A tyrosine on a loop of the target, the Immunity protein 40 domain-containing protein from Campylobacter, marks the site addressed by this 74-residue minibinder. Beside it lie a strand bearing two serines and a hydrophobic patch. All structures and outcomes here express how a computational model sees the interface, and none comes from an experiment.

Target sequence: MIIDLDFINILPQSLLSTGIFLREKIGVYEIGWKFDDVIKVLDIIKEKEMMVLGGDVYELNGGEIIITYDSWSFSGSNFIKSFEKASEYINNYYKNNGDNFIYTLIVSNATK

Starting binder: SEAEKIMREVLEELSKKYGLRLSFEPDKEGEKEKPGYVVVVIENEENRMFAIINMQKKTKEDLKKAVEKAIEKF

Structure prediction before any mutation:
Amino acid sequence: MIIDLDFINILPQSLLSTGIFLREKIGVYEIGWKFDDVIKVLDIIKEKEMMVLGGDVYELNGGEIIITYDSWSFSGSNFIKSFEKASEYINNYYKNNGDNFIYTLIVSNATK
Amino acid sequence: SEAEKIMREVLEELSKKYGLRLSFEPDKEGEKEKPGYVVVVIENEENRMFAIINMQKKTKEDLKKAVEKAIEKF
């Protein structure tokens, strides 16, 4: 499994600018997006035929970023199914928990 | 690494607690894994699941919670 830390290079600046950089707040080298934005990020990842291997959920609380320990993973080889798994997880999370969360993505450009 | 040593302790403890085999994925496509991430294999006699765990800035207790959350989905 090859994880591409640089997948953000495929994103338009307008979408990258909506990202929340976790490094400054909690020292984690990731970018997270709120629900409306992460759905757009996922669409681009799918358009580029890249795999979404999983992701993590963080809570936004009063300017703080809090670890939720919630995550998902995908172990298949079909990039469309990887998109479907990520979309399903994030949509359910939003529906059940509301809009005070951000999602990081683990992306691979390696084809299977 | 120190984080990987702590995670091995976590996996050993949780394997006993839940009666599961918990291990690292040893040969991830023959390449080094993304810094700060590890792939944990969760399995019993019939089923296997993979969980990608971000170890960055996590204490031993944080890692236990993250792995236990993954076990809940198994």
């Amino acid at each position: 499994m090859i994880i591409d830390l640089d997948f953000i290079n495929i994103l338009p600046q307008s979408l990258l600018s909506t990202g929340i950089f976790l490094r400054e707040k909690i020292g984690v080298y990731e970018i997270g997006w709120k629900f409306d934005d992460v759905i757009k990020v996922l669409d681009i990842i799918k358009e580029k035929e890249m795999m979404v291997l999983g992701g993590d959920v963080y809570e936004l609380n009063g300017g703080e970023i809090i670890i939720t320990y919630d995550s998902w993973s995908f172990s298949g080889s079909n990039f469309i199914k990887s998109f479907e798994k990520a979309s399903e997880y994030i949509n359910n999370y939003y529906k059940n928990n509301g809009d005070n969360f951000i999602y990081t993505l683990i992306v691979s450009n390696a084809t299977k | 690494s120190e984080a990987e040593k702590i995670m091995r302790e976590v996996l050993e403890e949780l394997s006993k607690k839940y009666g599961l085999r918990l291990s690292f994925e040893p040969d991830k496509e023959g390449e080094k894994e993304k810094p700060g991430y590890v792939v944990v294999v969760i399995e019993n006699e019939e089923n296997r699941m993979f969980a990608i765990i971000n170890m960055q800035k996590k204490t031993k207790e944080d890692l236990k919670k993250a792995v236990e959350k993954a076990i809940e989905k198994f």

That tyrosine, target Tyr69, lies against Asp62, Lys65 and Lys69 of the binder's second helix. From the binder's strands, Ile52 covers target Leu53 and Ile106, and Tyr37 reaches target Glu30. Each round modifies the reference, the best design up to that point, and is judged against it.

Round 1 changes binder glutamate 31 to phenylalanine and aspartate 62 to tryptophan. Glu31 has no stable partner on the target, while Asp62 rests against target Tyr69 and hydrogen-bonds to it. The pair is predicted to weaken binding greatly. No reliable placement emerges for the variant, and the effects of the two replacements cannot be separated.

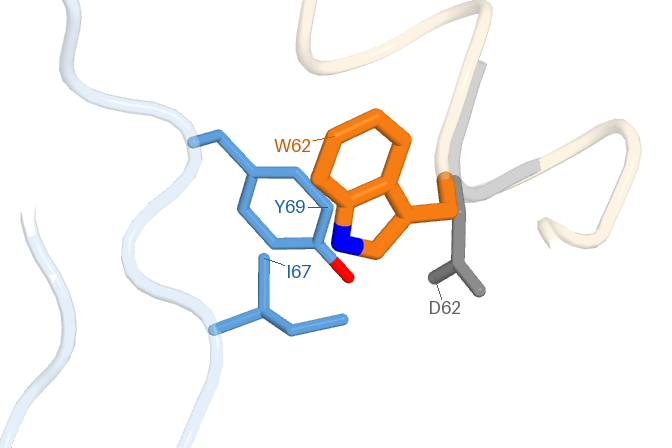
Aspartate 62 to tryptophan, overlaid on the earlier pose near target Ile67 and Tyr69, with the old side chain gray, the new one orange and target residues blue. Each close-up shows one of several predicted models, with close polar atoms joined by dashes; the text counts only contacts that most of the models share.

Round 2 takes binder lysine 58 to valine, at a loop position that only grazes target Ile67. The modelled interaction gets weaker. Val58 keeps no consistent contact, suggesting that the length or charge of lysine is useful here.

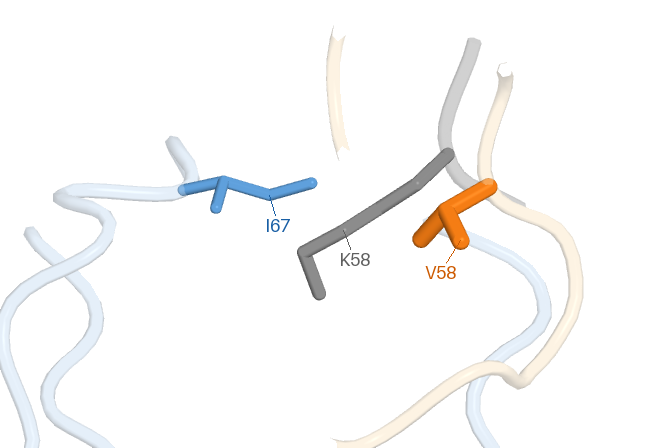
Lysine 58 to valine, with target Ile67.

In round 3 the replacement is binder glutamine 56 to arginine. The loop glutamine lies against target Val28 and hydrogen-bonds to the backbone of target Tyr29. The change is expected to hurt badly. The binder's position becomes uncertain, perhaps because the longer, charged arginine cannot reproduce the amide's fit to that backbone.

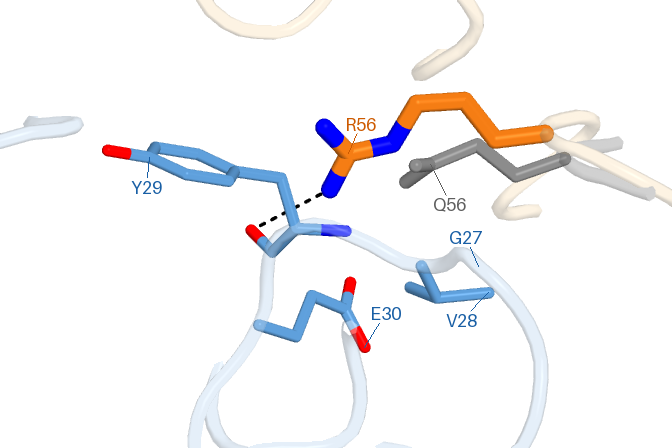
Glutamine 56 to arginine, beside target Gly27, Val28, Tyr29 and Glu30.

Round 4 converts binder lysine 69 to arginine. From the second helix, the lysine leans on target Tyr69 and forms a salt bridge with target Asp70. This variant comes out behind in the prediction. Arg69 retains both interactions and adds a hydrogen bond to the backbone of target Thr68, so the contacts do not explain the decline.

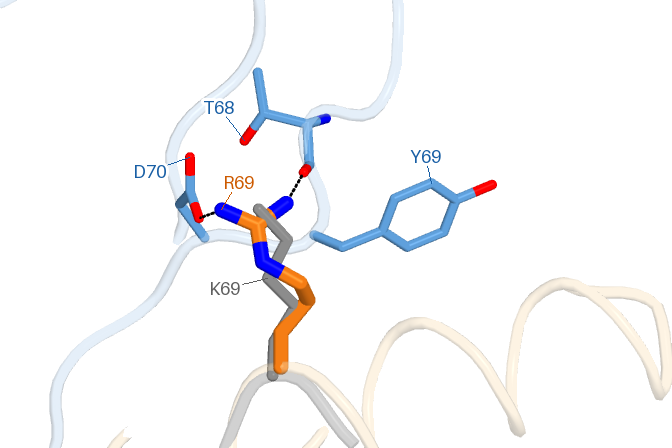
Lysine 69 to arginine, with target Thr68, Tyr69 and Asp70.

Binder lysine 34 to asparagine, in round 5, alters a loop residue in marginal contact with target Leu5. It is predicted to diminish binding sharply, and the complex has no dependable arrangement. So light a contact hardly accounts for this, although losing a positive charge near target Glu30 might.

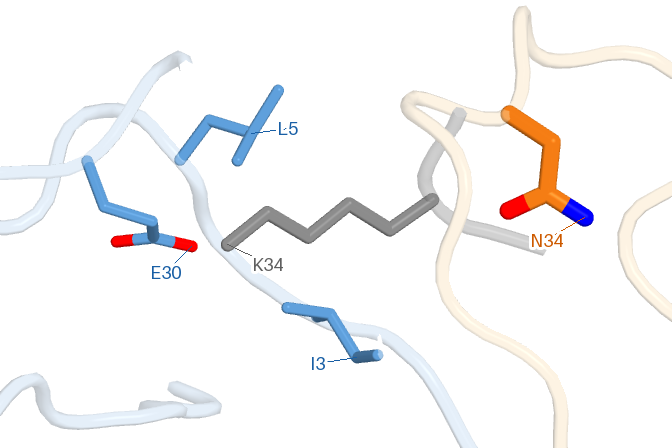
Lysine 34 to asparagine, overlaid on the earlier pose with target Ile3, Leu5 and Glu30.

Round 6 revisits the binder residue that brushes target Ile67, changing lysine 58 to tyrosine. The replacement is predicted to weaken binding. The new ring meets target Ile67 and hydrogen-bonds to target Tyr58, but binder Gln56 loses its contact with target Val28. Since valine also falls behind, lysine's charge or flexibility may matter more than added contacts.

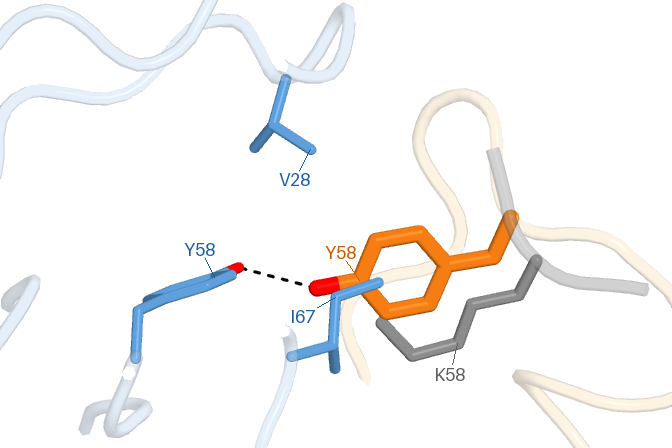
Lysine 58 to tyrosine, among target Val28, Tyr58 and Ile67.

Round 7 changes binder aspartate 62 to leucine, replacing a hydrogen-bond partner of target Tyr69. The modelled interaction gets much weaker, and the starting design remains the reference. The variant cannot be placed with confidence. Leucine is close to aspartate in shape but nonpolar, which points to a need for the carboxylate.

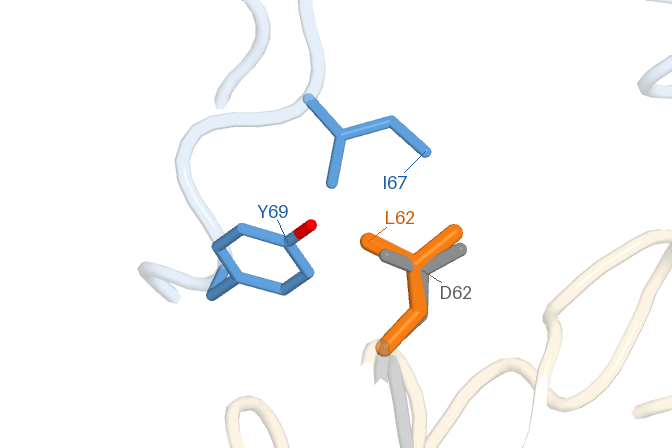
Aspartate 62 to leucine, overlaid on the earlier pose with target Ile67 and Tyr69.

In round 8, binder alanine 70 to glutamine lengthens a second-helix residue that has no lasting contact with the target. This is predicted to strengthen binding, and the variant becomes the reference. Gln70 hydrogen-bonds to target Ser71, its amide apparently spanning a gap that a methyl group cannot.

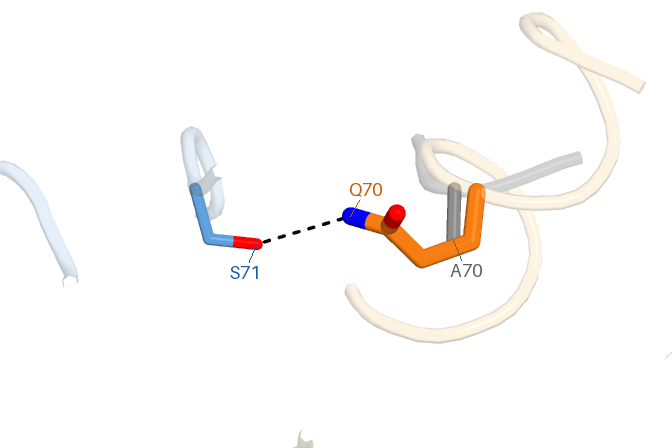
Alanine 70 to glutamine, with target Ser71.

Round 9 combines binder lysine 34 to isoleucine with glutamine 70 to asparagine. In the reference, Lys34 sits against target Leu5 and Gln70 bonds to target Ser71. The combination comes out far behind in the prediction, without a well-defined binding geometry. The lost charge, the shorter amide or both could be responsible.

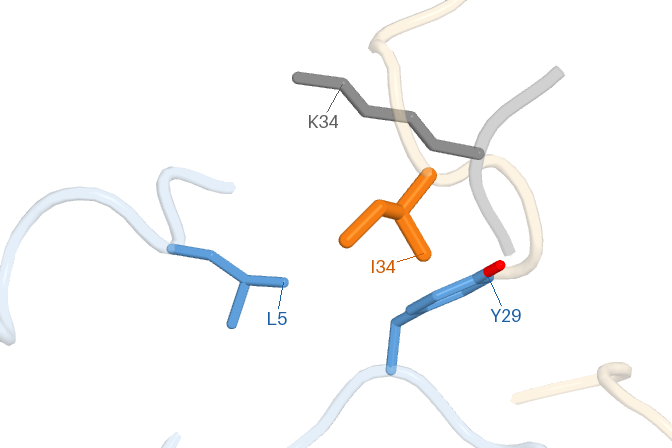
Lysine 34 to isoleucine, with target Leu5 and Tyr29.

Round 10 takes binder phenylalanine 50 to glycine, in the third strand, where the ring contacts target Ser75. The replacement is expected to hurt greatly. Gly50 makes only a glancing contact with target Ser73. Glycine removes packing surface and favors strands poorly, so it may also loosen the binder's own sheet.

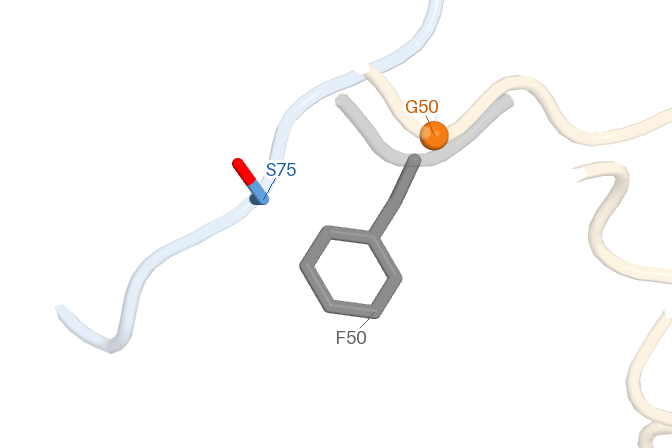
Phenylalanine 50 to glycine, with target Ser75.

On the same binder strand, round 11 changes isoleucine 52 to glutamate. The isoleucine nestles against target Leu53 and Ile106 and makes a backbone hydrogen bond to target Ser73. Predicted binding weakens severely, and no trustworthy pose remains. The likely cause is the cost of burying a charge against two hydrophobic side chains.

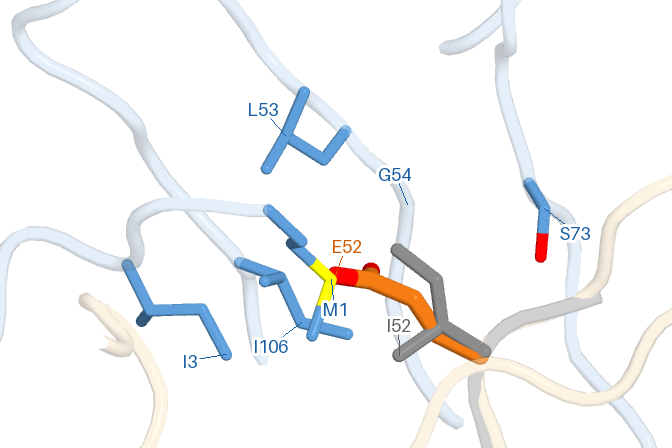
Isoleucine 52 to glutamate, overlaid on the earlier pose near target Leu53, Ser73 and Ile106.

Round 12 changes binder glutamate 29 to isoleucine, at a loop position with no regular target partner. It is predicted to boost binding greatly and joins Gln70 in the reference. Ile29 settles against target Leu53 and Ile106, probably burying more of the hydrophobic patch. Binder Lys32 now touches target Ile106 and Val107 and hydrogen-bonds to the latter's backbone. Binder Tyr37 and Phe50 give up their packing against target Glu30 and Ser75, respectively.

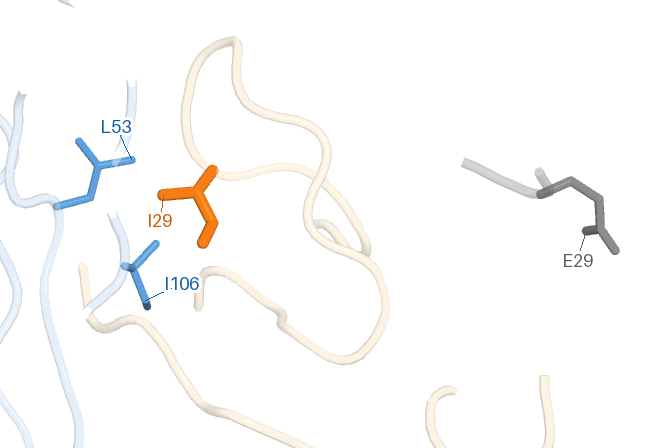
Glutamate 29 to isoleucine, with the old binder overlaid on the new pose beside target Leu53 and Ile106.

Round 13 pairs two binder loop replacements, aspartate 27 to leucine and lysine 57 to glycine. Asp27 lacks a steady partner, whereas Lys57 lies against target Gly27. The modelled interaction gets stronger, and both are carried forward. Leu27 skims target Ile106, and Gly57 lightly meets target Ile26, Gly27 and Ile67. Binder Ile29 shifts from target Ile106 to Ser108, binder Lys34 gains contact with target Ile106, and binder Lys32 leaves target Leu53 and Ile106. The loop may be seated better, but neither replacement can be credited alone.

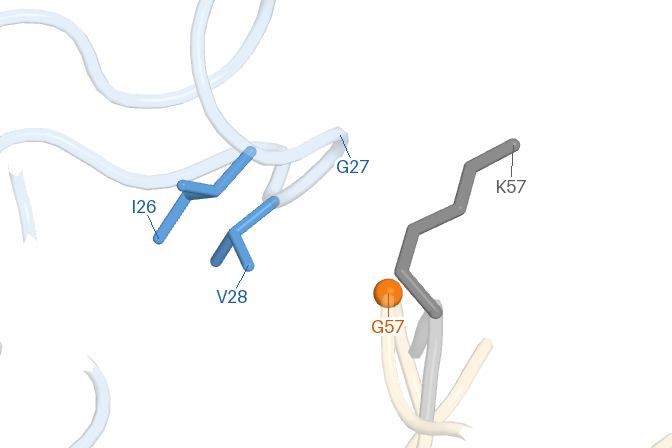
Lysine 57 to glycine, beside target Ile26, Gly27 and Val28.

In round 14, binder lysine 65 to isoleucine alters a helix residue flanking target Tyr69. Predicted binding is essentially unchanged, and the reference keeps lysine. Ile65 touches the same ring, suggesting that nonpolar contact is enough here.

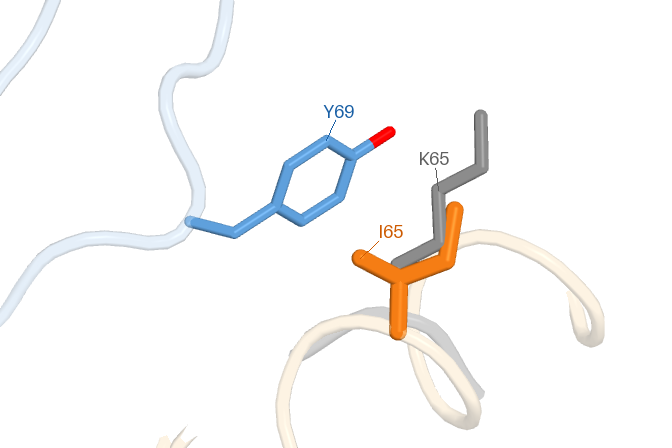
Lysine 65 to isoleucine, with target Tyr69.

Round 15 changes binder aspartate 62 to phenylalanine, where the aspartate still touches and hydrogen-bonds to target Tyr69. The variant comes out far behind in the prediction. Phe62 spreads over target Ile67, Thr68 and Tyr69 without that bond, while packing is lost between binder Ile29 and target Leu53, and between binder Ile52 and target Ser73. Together with the leucine and tryptophan variants, this implies that hydrophobic bulk cannot stand in for the carboxylate.

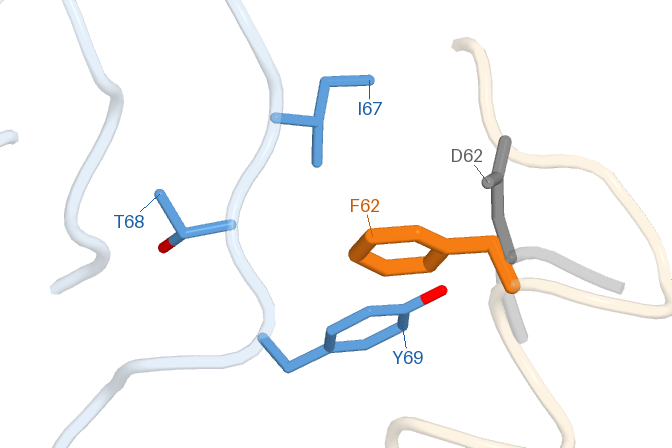
Aspartate 62 to phenylalanine, with target Ile67, Thr68 and Tyr69.

Round 16 takes binder tyrosine 37 to lysine. This second-strand tyrosine hydrogen-bonds to target Glu30 and rests on target Ile106. The replacement is predicted to diminish binding greatly. Lys37 still reaches target Ile106 and forms a salt bridge with target Glu30, but binder Lys34 loses its contacts with both and pairs with target Asp4. Binder Ile52 also stops packing against target Ser73. The two lysines may be competing for one carboxylate.

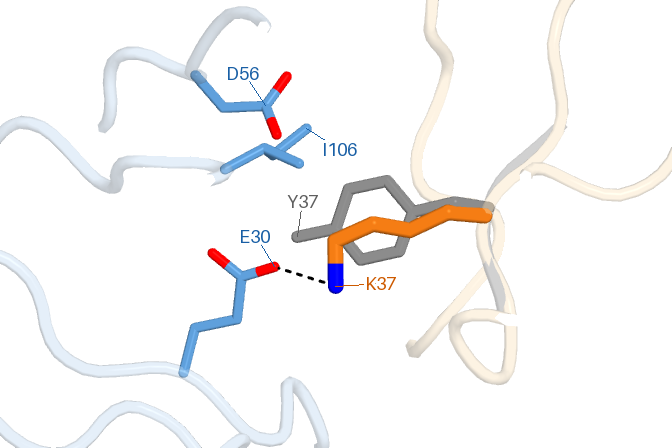
Tyrosine 37 to lysine, with target Glu30, Asp56 and Ile106.

The best design overall is the one from round 13, which carries aspartate 27 to leucine, glutamate 29 to isoleucine, lysine 57 to glycine and alanine 70 to glutamine. It comes out far ahead of the start in the prediction, and its interface is modelled with confidence.

Final binder: SEAEKIMREVLEELSKKYGLRLSFEPLKIGEKEKPGYVVVVIENEENRMFAIINMQGKTKEDLKKAVEKQIEKF

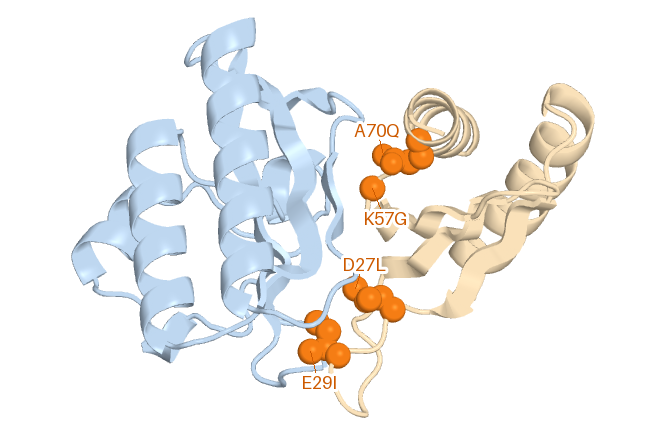
The whole final complex, with the target pale blue, the binder pale orange and side chains that differ from the start as orange spheres.

The predictions favor a binder that covers the target's hydrophobic patch at Leu53 and Ile106 with nonpolar side chains, here isoleucines at binder positions 29 and 52, and surrounds it with well-matched polar contacts. Along the helix, they favor Asp62 bonding to target Tyr69, Lys69 pairing with target Asp70, and Gln70 and Lys73 reaching target Ser71, while binder position 65 accepts lysine or isoleucine. Elsewhere they favor binder Lys34 bridging target Asp6 and Glu30, a neutral Tyr37 bonding to that same glutamate, Gln56 against the backbone of target Tyr29, and Lys58 beside target Ile67. Binder Leu27 and Gly57 are supported only as a pair.

The binder changes to avoid most, by these predictions, are a carboxylate at 52, hydrophobic residues at 62, glycine at 50, positive charges at 37 or 56, and loss of the lysine at 34. Extra contacts alone are a poor guide, since tyrosine at binder position 58 and arginine at 69 both make new ones and are still expected to hurt.